Target, a helix-turn-helix transcriptional regulator from Hyphomicrobiales (possibly one domain of it): MELEIAAGMFDALGNPTRLRILHHLANAGEQGMPVGALQAEIGIPNSTLSHHLAKLANVGLVSQERRATTLVCRIVGETLSTLSTYLANPRPKAG

Starting nanobody: EVQLVESGGGLVQPGGSLRLSCAASGRIAVILRMGWYRQAPGKGRELVAGIRTGDGTAGYADSVKGRFTISRDNAKNTLYLQMNSLRPEDTAVYYCAFRLLVSDGGPLPLRDYWGQGTLVTVSS

A model of the two together, with the target as the first chain:
């Protein structure tokens, strides 16, 4: 994983609201949860939640899938696992 | 514009071996997962073997454990499947698939890419 990509992911995680979003999505598992249900749990305005979800999605930590009129949000476990391995080995990988 | 190209399929006798290759090209930001799938005639596509690139963990379908080995060449973005002790029931079209974050000049969209498939026939 390139340094700049990892730094962007950590920047997205460096926010209490986005960490709470990730905790709810982790508890929802592979099925994820509708954005309306997530808003009810977090208790913030739609536009604010959309902004936070975009920050997480832009770095591949969250995926969003449209099902008819519903937007389903999911954590991307593979991205977290890759970032966790990066953090556990902070030296750049030898090329 | 990510492309996956499989090779190495063919006709082999039971008990024989084949090595499949899958070369990835294009603008890749992060490879999150790589895998081999197969689809026998009249059946659904099934996972054969996969690698998570974060921790390097390999997983196998029960039907191929001990006979197949998945591996990668990091320098060439190439995925391999070594198939030993082949059986007629291994006859299928084999597909490679990558889950990755694409370099798109800003956001890193999550995408799944599939190869076109390579036919493996195991026949006595």
């Amino acid at each position: 994983m390139e340094l700049e990509i990892a730094a962007g992911m950590f920047d997205a995680l460096g926010n209490p609201t986005r960490l709470r979003i990730l905790h709810h999505l982790a508890n929802a598992g592979e099925q994820g949860m509708p954005v309306g249900a997530l808003q009810a749990e977090i208790g913030i305005p739609n536009s604010t939640l959309s902004h936070h979800l975009a920050k997480l999605a832009n770095v591949g930590l969250v995926s969003q899938e449209r099902r008819a009129t519903t937007l389903v949000c999911r954590i991307v476990g593979e991205t977290l696992s890759t970032l966790s391995t990066y953090l556990a080995n902070p030296r750049p990988k030898a090329g | 514009e990510v492309q996956l190209v499989e090779s190495g399929g063919g006709l082999v006798q039971p008990g024989g071996s084949l090595r499949l290759s899958c070369a990835a090209s294009g603008r890749i930001a992060v490879i999150l997962r790589m895998g081999w799938y197969r689809q026998a005639p009249g059946k659904g596509r099934e996972l054969v073997a996969g690698i998570r690139t974060g921790d390097g963990t390999a997983g196998y379908a029960d039907s191929v454990k001990g006979r197949f080995t998945i591996s990668r060449d990091n320098a060439k973005n190439t995925l391999y499947l070594q198939m030993n002790s082949l059986r007629p029931e291994d006859t299928a079209v084999y597909y490679c698939a990558f889950r990755l974050l694409v370099s798109d000049g800003g956001p890193l969209p999550l995408r799944d890419y599939w190869g076109q498939g390579t036919l493996v026939t195991v026949s006595s």

Residues are numbered sequentially along each chain, without an antibody numbering scheme. The site spans the target's helical residues Ile5, Asn58, Glu78 and Thr85 and its loop residues Gly60 and Val76. The binder meets it with all three CDRs.

All structures, and all judgments of whether binding rises, falls or holds, come from computation rather than measurement. Each round mutates the incumbent, the best design so far. Mutations always refer to the binder.

## Round 1: Arg99Asn

Arg99 in CDR3 forms a salt bridge with the target's Glu78. Introducing Arg99Asn is predicted to lower binding. The variant has no reliable pose, but asparagine may be too short to reach Glu78.

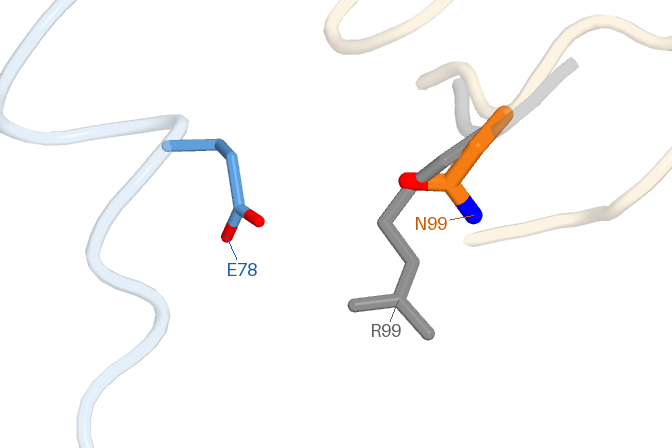
Arg99Asn beside the target's Glu78, with the old side chain gray, the new one orange and target residues blue. Only one of the repeated predictions is pictured each time, with dashes for its possible hydrogen bonds; a bond that most other predictions lack is treated as absent in the text.

## Round 2: Leu108Phe

Leu108 in CDR3 makes a backbone-to-backbone hydrogen bond with the target's Asn58. Leu108Phe likely makes the nanobody a looser binder. No dependable pose emerges to explain why, and the starting design stays.

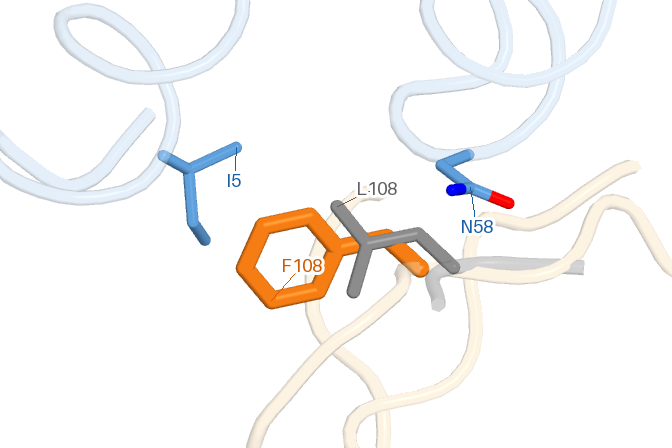
Leu108Phe with the target's Ile5 and Asn58.

## Round 3: Gly54Ala, Ser103Tyr, Pro107Arg

Gly54 in CDR2 hydrogen-bonds through its backbone to the target's Thr85. In CDR3, Ser103 has no steady contact and Pro107 rests on the target's Asn58. Together, the mutations strengthen predicted binding, and all three are carried forward.

Ala54 keeps the hydrogen bond and adds packing on the target's Ser81, plausibly through its new methyl group. Tyr103 grazes the target's Ile5, Arg107 stays on Asn58, and the binder's Leu108 gains contact with the target's Val59. No single mutation can be credited.

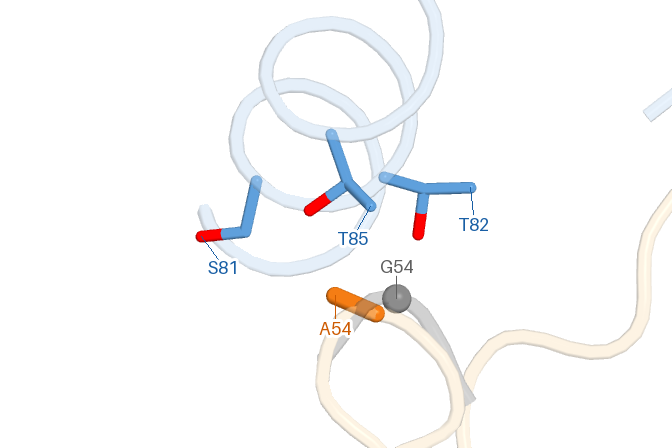
Gly54Ala with the target's Ser81, Thr82 and Thr85.

## Round 4: Val30Tyr

Val30 in CDR1 packs against the target's Met1 and Ile5. With Val30Tyr, the modelled nanobody ends up binding worse.

Tyr30 touches Met1 and Thr82 but leaves Ile5. The binder's Ala54 gains Thr82 and loses its hydrogen bond to Thr85, while its Leu101 and Leu108 come off Gly60 and Val59. The bulky ring probably shifts the binder away from these contacts.

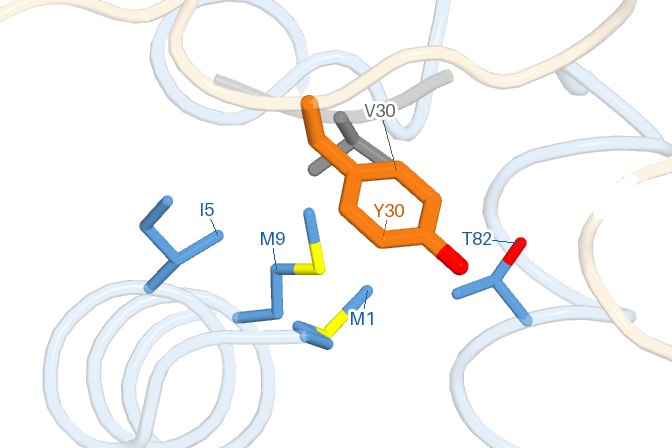
Val30Tyr with the target's Met1, Ile5, Met9 and Thr82.

## Round 5: Leu101Ser, Arg107Gln

In CDR3, Leu101 lies against the target's Gly60 and Arg107 against its Asn58. Introducing both mutations is expected to lower binding sharply, and the variant cannot be placed with confidence. Serine may be too small and polar to cover the backbone exposed at Gly60, though its effect cannot be separated from that of Gln107.

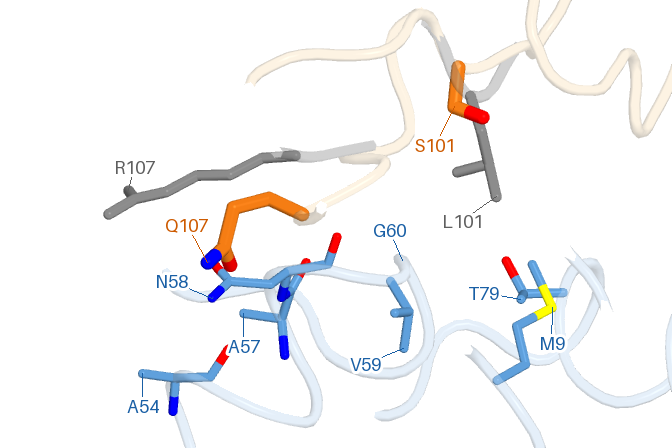
Leu101Ser and Arg107Gln laid onto the earlier design's pose, near target residues including Asn58 and Gly60.

## Round 6: Val30Pro, Leu32Lys

In CDR1, Val30 contacts the target's Met1 and Ile5, and Leu32 packs on its Glu78. The pair likely makes a far looser binder, again without a trustworthy pose. Proline may distort the loop, or lysine may pack less well than leucine despite the nearby negative charge.

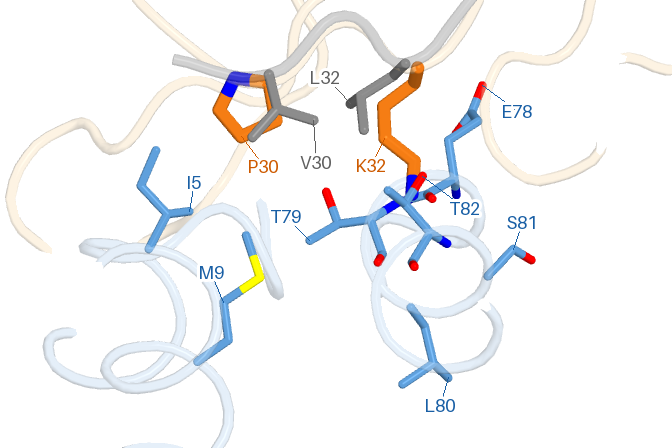
Val30Pro and Leu32Lys laid onto the earlier design's pose, near target residues including Ile5 and Glu78.

## Round 7: Leu108Phe

In the incumbent from round 3, Leu108 packs on the target's Ile5 and Val59 and bonds to the backbone of Asn58. Leu108Phe strengthens computed binding and is carried forward.

Phe108 keeps those contacts and extends to the target's Gly8 and Met9, although the binder's Val30 loses Met1. The ring appears to suit this nonpolar patch between helices. The same mutation fared worse in round 2, so its benefit seems to depend on one or more of the round 3 changes.

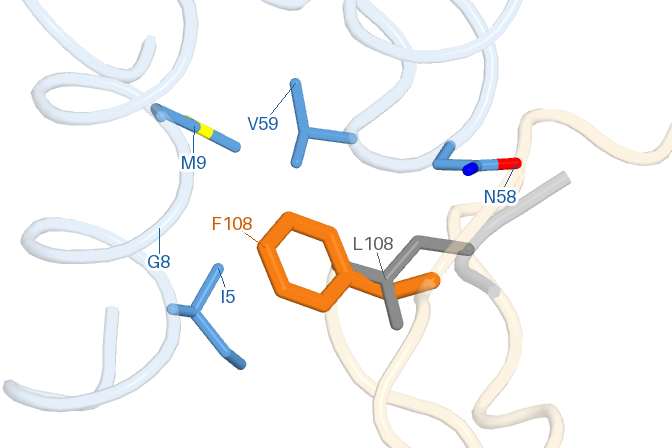
Leu108Phe with the target's Ile5, Gly8, Met9, Asn58 and Val59.

## Round 8: Phe108Pro

Phe108 covers the target's Ile5, Gly8, Met9 and Val59 and pairs with the backbone of Asn58. As for Phe108Pro, the nanobody is predicted to bind worse.

Pro108 makes no lasting contact, and the binder's Val30 and Arg107 lose Ile5 and Asn58. New contacts from its Tyr103 to Val59 and Pro109 to Ala57 do not compensate. Proline lacks both a backbone NH and a long side chain, which probably costs the hydrogen bond and the packing together.

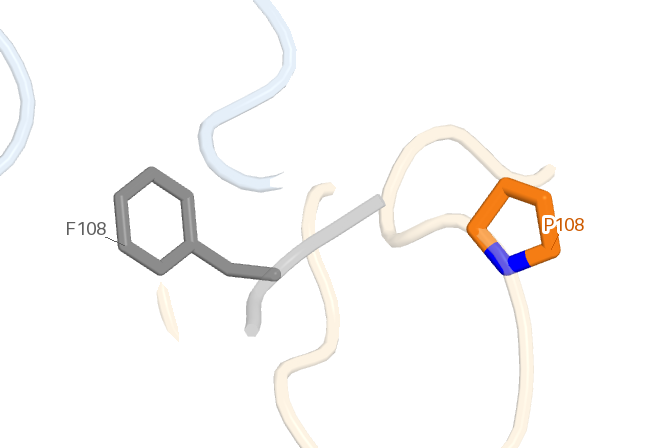
Phe108Pro, with the old binder laid onto the new pose and no target residue close enough to draw.

## Round 9: Arg107Asn, Phe108Ile

Arg107 rests on the target's Asn58, next to Phe108 on the nonpolar patch. Introducing both mutations should leave predicted binding about the same, so the incumbent stays.

Asn107 still packs on Asn58. Ile108 keeps Ile5, Val59 and the backbone bond but gives up Gly8 and Met9. Neither the charge at 107 nor the ring at 108 looks essential, though the two changes could offset each other.

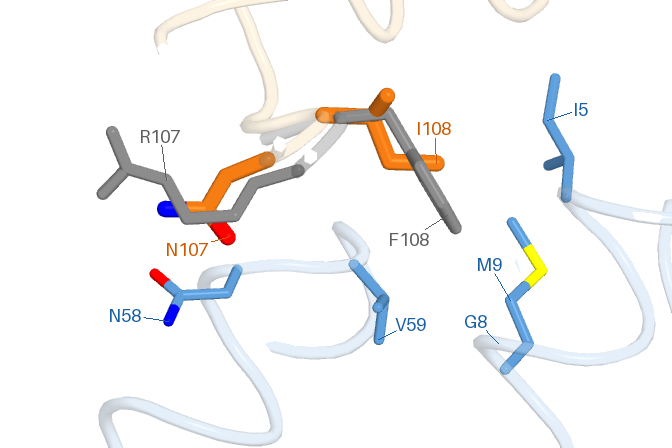
Arg107Asn and Phe108Ile with the target's Ile5, Gly8, Met9, Asn58 and Val59.

## Round 10: Phe108Tyr, Leu110Val

Phe108 sits on the patch around the target's Ile5, and Leu110, also in CDR3, touches the target's Val76. The pair likely makes a tighter binder, and both mutations enter the incumbent.

Tyr108 loses Gly8 but retains Ile5, Met9, Val59 and the bond to Asn58. It also hydrogen-bonds to the backbone of Ile5, presumably through its hydroxyl. Val110 packs on the target's strand residue Ser63 as well as Val76. Either mutation could account for the gain.

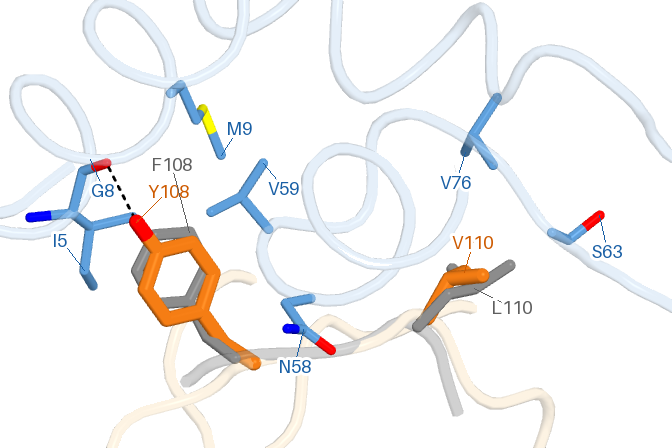
Phe108Tyr and Leu110Val with target residues including Ile5, Met9, Ser63 and Val76.

## Round 11: Arg99Gln

Arg99 still forms its salt bridge with the target's Glu78. Arg99Gln leaves modelled binding essentially unchanged and is not kept.

Gln99 only brushes Val76 and Glu78, and the binder's Leu101 and Val110 lose Gly60 and Ser63. However, its Arg33 adds packing on Glu78, and its Arg52 packs there and forms a new salt bridge. These arginines probably stand in for Arg99.

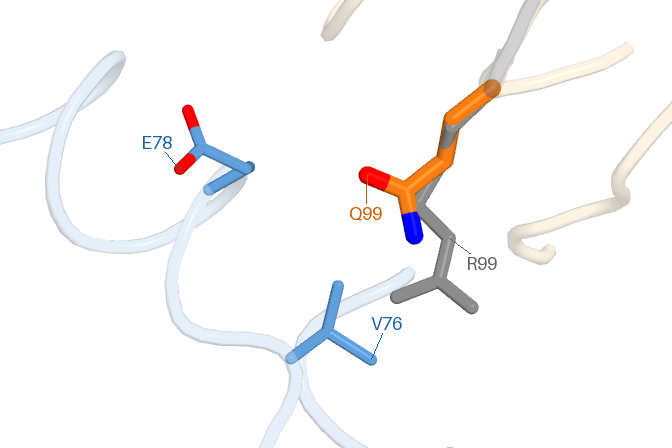
Arg99Gln with the target's Val76 and Glu78.

## Round 12: Arg33Lys, Arg99Gln, Val102Ile

Arg33 in CDR1 and Arg99 both form salt bridges with the target's Glu78, while Val102 in CDR3 has no steady contact. With all three mutated, the nanobody is expected to bind about as well as before, and the incumbent stands.

Lys33 merely packs on Glu78, Gln99 skims Val76 and Glu78, and Ile102 makes no stable contact. The binder's Arg52 again supplies a salt bridge, suggesting that Glu78 accepts different positive partners.

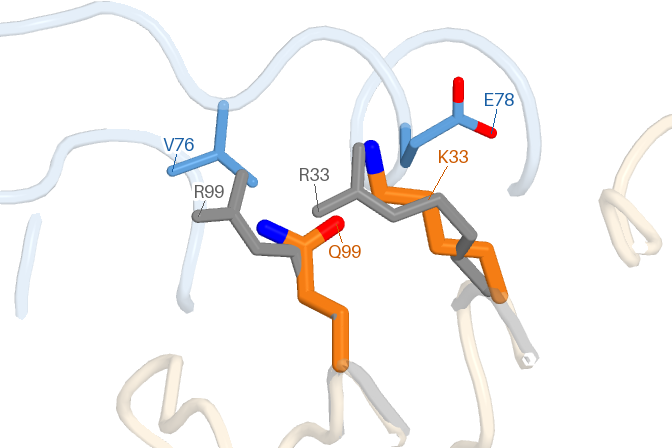
Arg33Lys and Arg99Gln with the target's Val76 and Glu78.

## Round 13: Thr57Ser

Thr57 in CDR2 has no consistent contact with the target. Introducing Thr57Ser is predicted to leave binding intact, and the mutation is not adopted. Serine makes no steady contact either, so the lost methyl probably matters little.

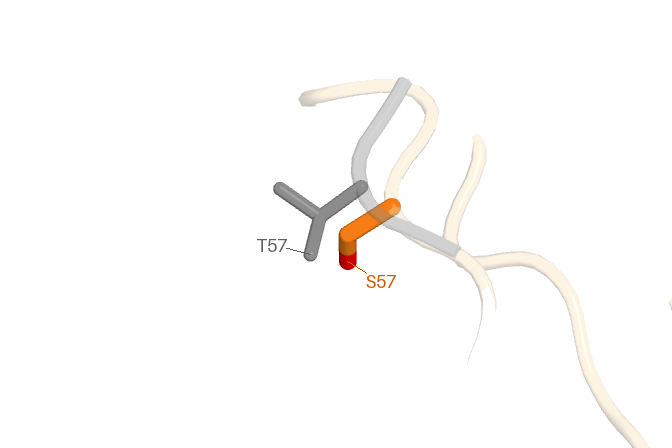
Thr57Ser, with no target residue close enough to draw.

## Round 14: Leu100Met

Leu100 in CDR3 does not steadily touch the target. Leu100Met likely makes the binder neither tighter nor looser, and leucine stays. Methionine is similarly nonpolar and likewise finds no target partner.

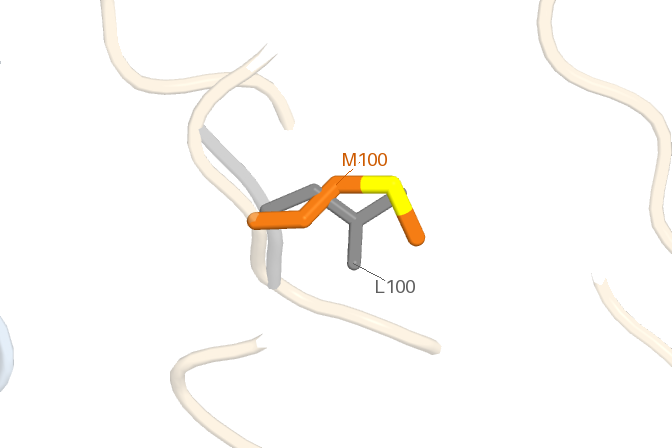
Leu100Met, with no target residue near enough to show.

## Round 15: Tyr108Leu

Tyr108 packs on the target's Ile5, Met9 and Val59 and hydrogen-bonds to the backbones of Ile5 and Asn58. Tyr108Leu weakens predicted binding.

Leu108 keeps the packing on Ile5 and Val59 and the Asn58 bond, and adds a backbone bond to Gly60. It loses Met9 and the Ile5 hydrogen bond, and the binder's Val110 leaves Ser63. This single mutation shows that tyrosine contributes in the model, probably through its ring and hydroxyl.

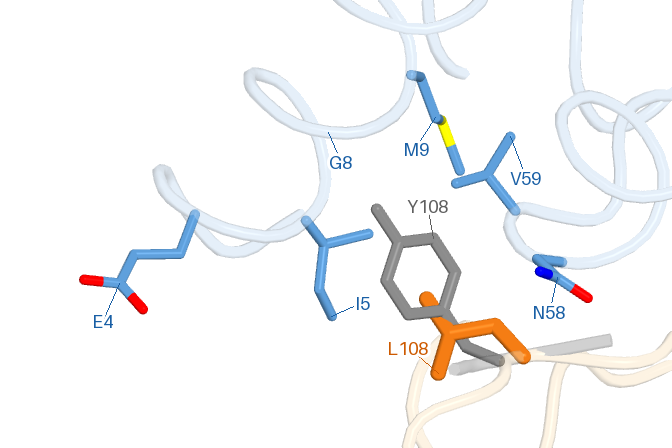
Tyr108Leu with target residues including Ile5, Met9, Asn58 and Val59.

## Round 16: Arg99Lys

Arg99 pairs its charge with the target's Glu78. As for Arg99Lys, computed binding ends up about the same, and arginine stays. Lys99 packs on Glu78 without a salt bridge, which again suggests that this particular bridge is dispensable.

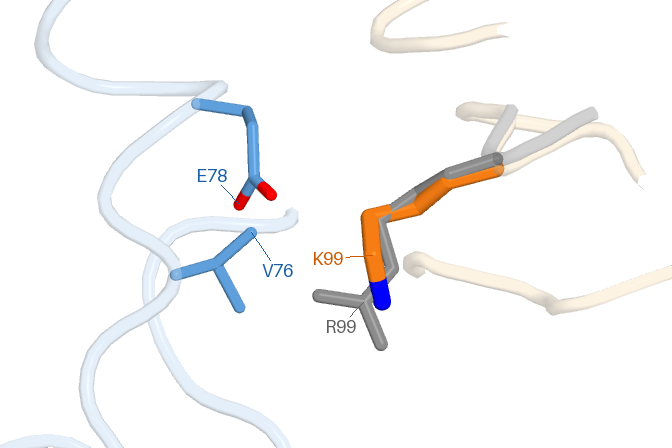
Arg99Lys with the target's Val76 and Glu78.

## The resulting design

The best design is the incumbent from round 10: EVQLVESGGGLVQPGGSLRLSCAASGRIAVILRMGWYRQAPGKGRELVAGIRTADGTAGYADSVKGRFTISRDNAKNTLYLQMNSLRPEDTAVYYCAFRLLVYDGGRYPVRDYWGQGTLVTVSS

It carries Gly54Ala, Ser103Tyr, Pro107Arg, Leu108Tyr and Leu110Val. It is predicted to bind far better than the start, with moderate confidence in the modelled interface.

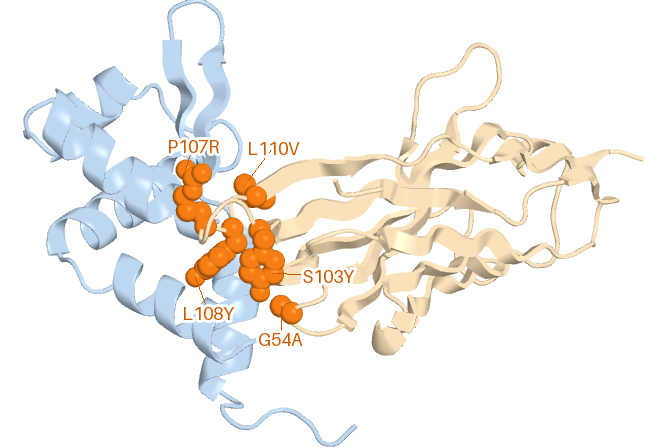
The final complex, with the target pale blue, the binder pale orange and side chains that differ from the start as orange spheres.

## What the target wants

The predictions favor an aromatic residue at binder position 108, preferably tyrosine, covering the target's Ile5, Met9 and Val59 while its backbone bonds to Asn58. This preference appears only with the round 3 mutations present.

Around it, the favored design has nonpolar side chains: Val30 on the target's Ile5, Leu32 on Glu78, Ala54 on Ser81, Leu101 on Gly60, and Val110 on Ser63 and Val76. Glu78 seems to want a positive partner, which the binder's Arg33, Arg52 or Arg99 can provide. Position 99 tolerates glutamine or lysine in the improved design, and conservative changes at 57, 100 and 102 appear neutral.

The predictions disfavor proline or a return to leucine at 108, tyrosine at 30 and, in the starting design, asparagine at 99. The largest predicted losses come from Leu101Ser with Arg107Gln and from Val30Pro with Leu32Lys, both pairs that replace a packing leucine with a polar residue.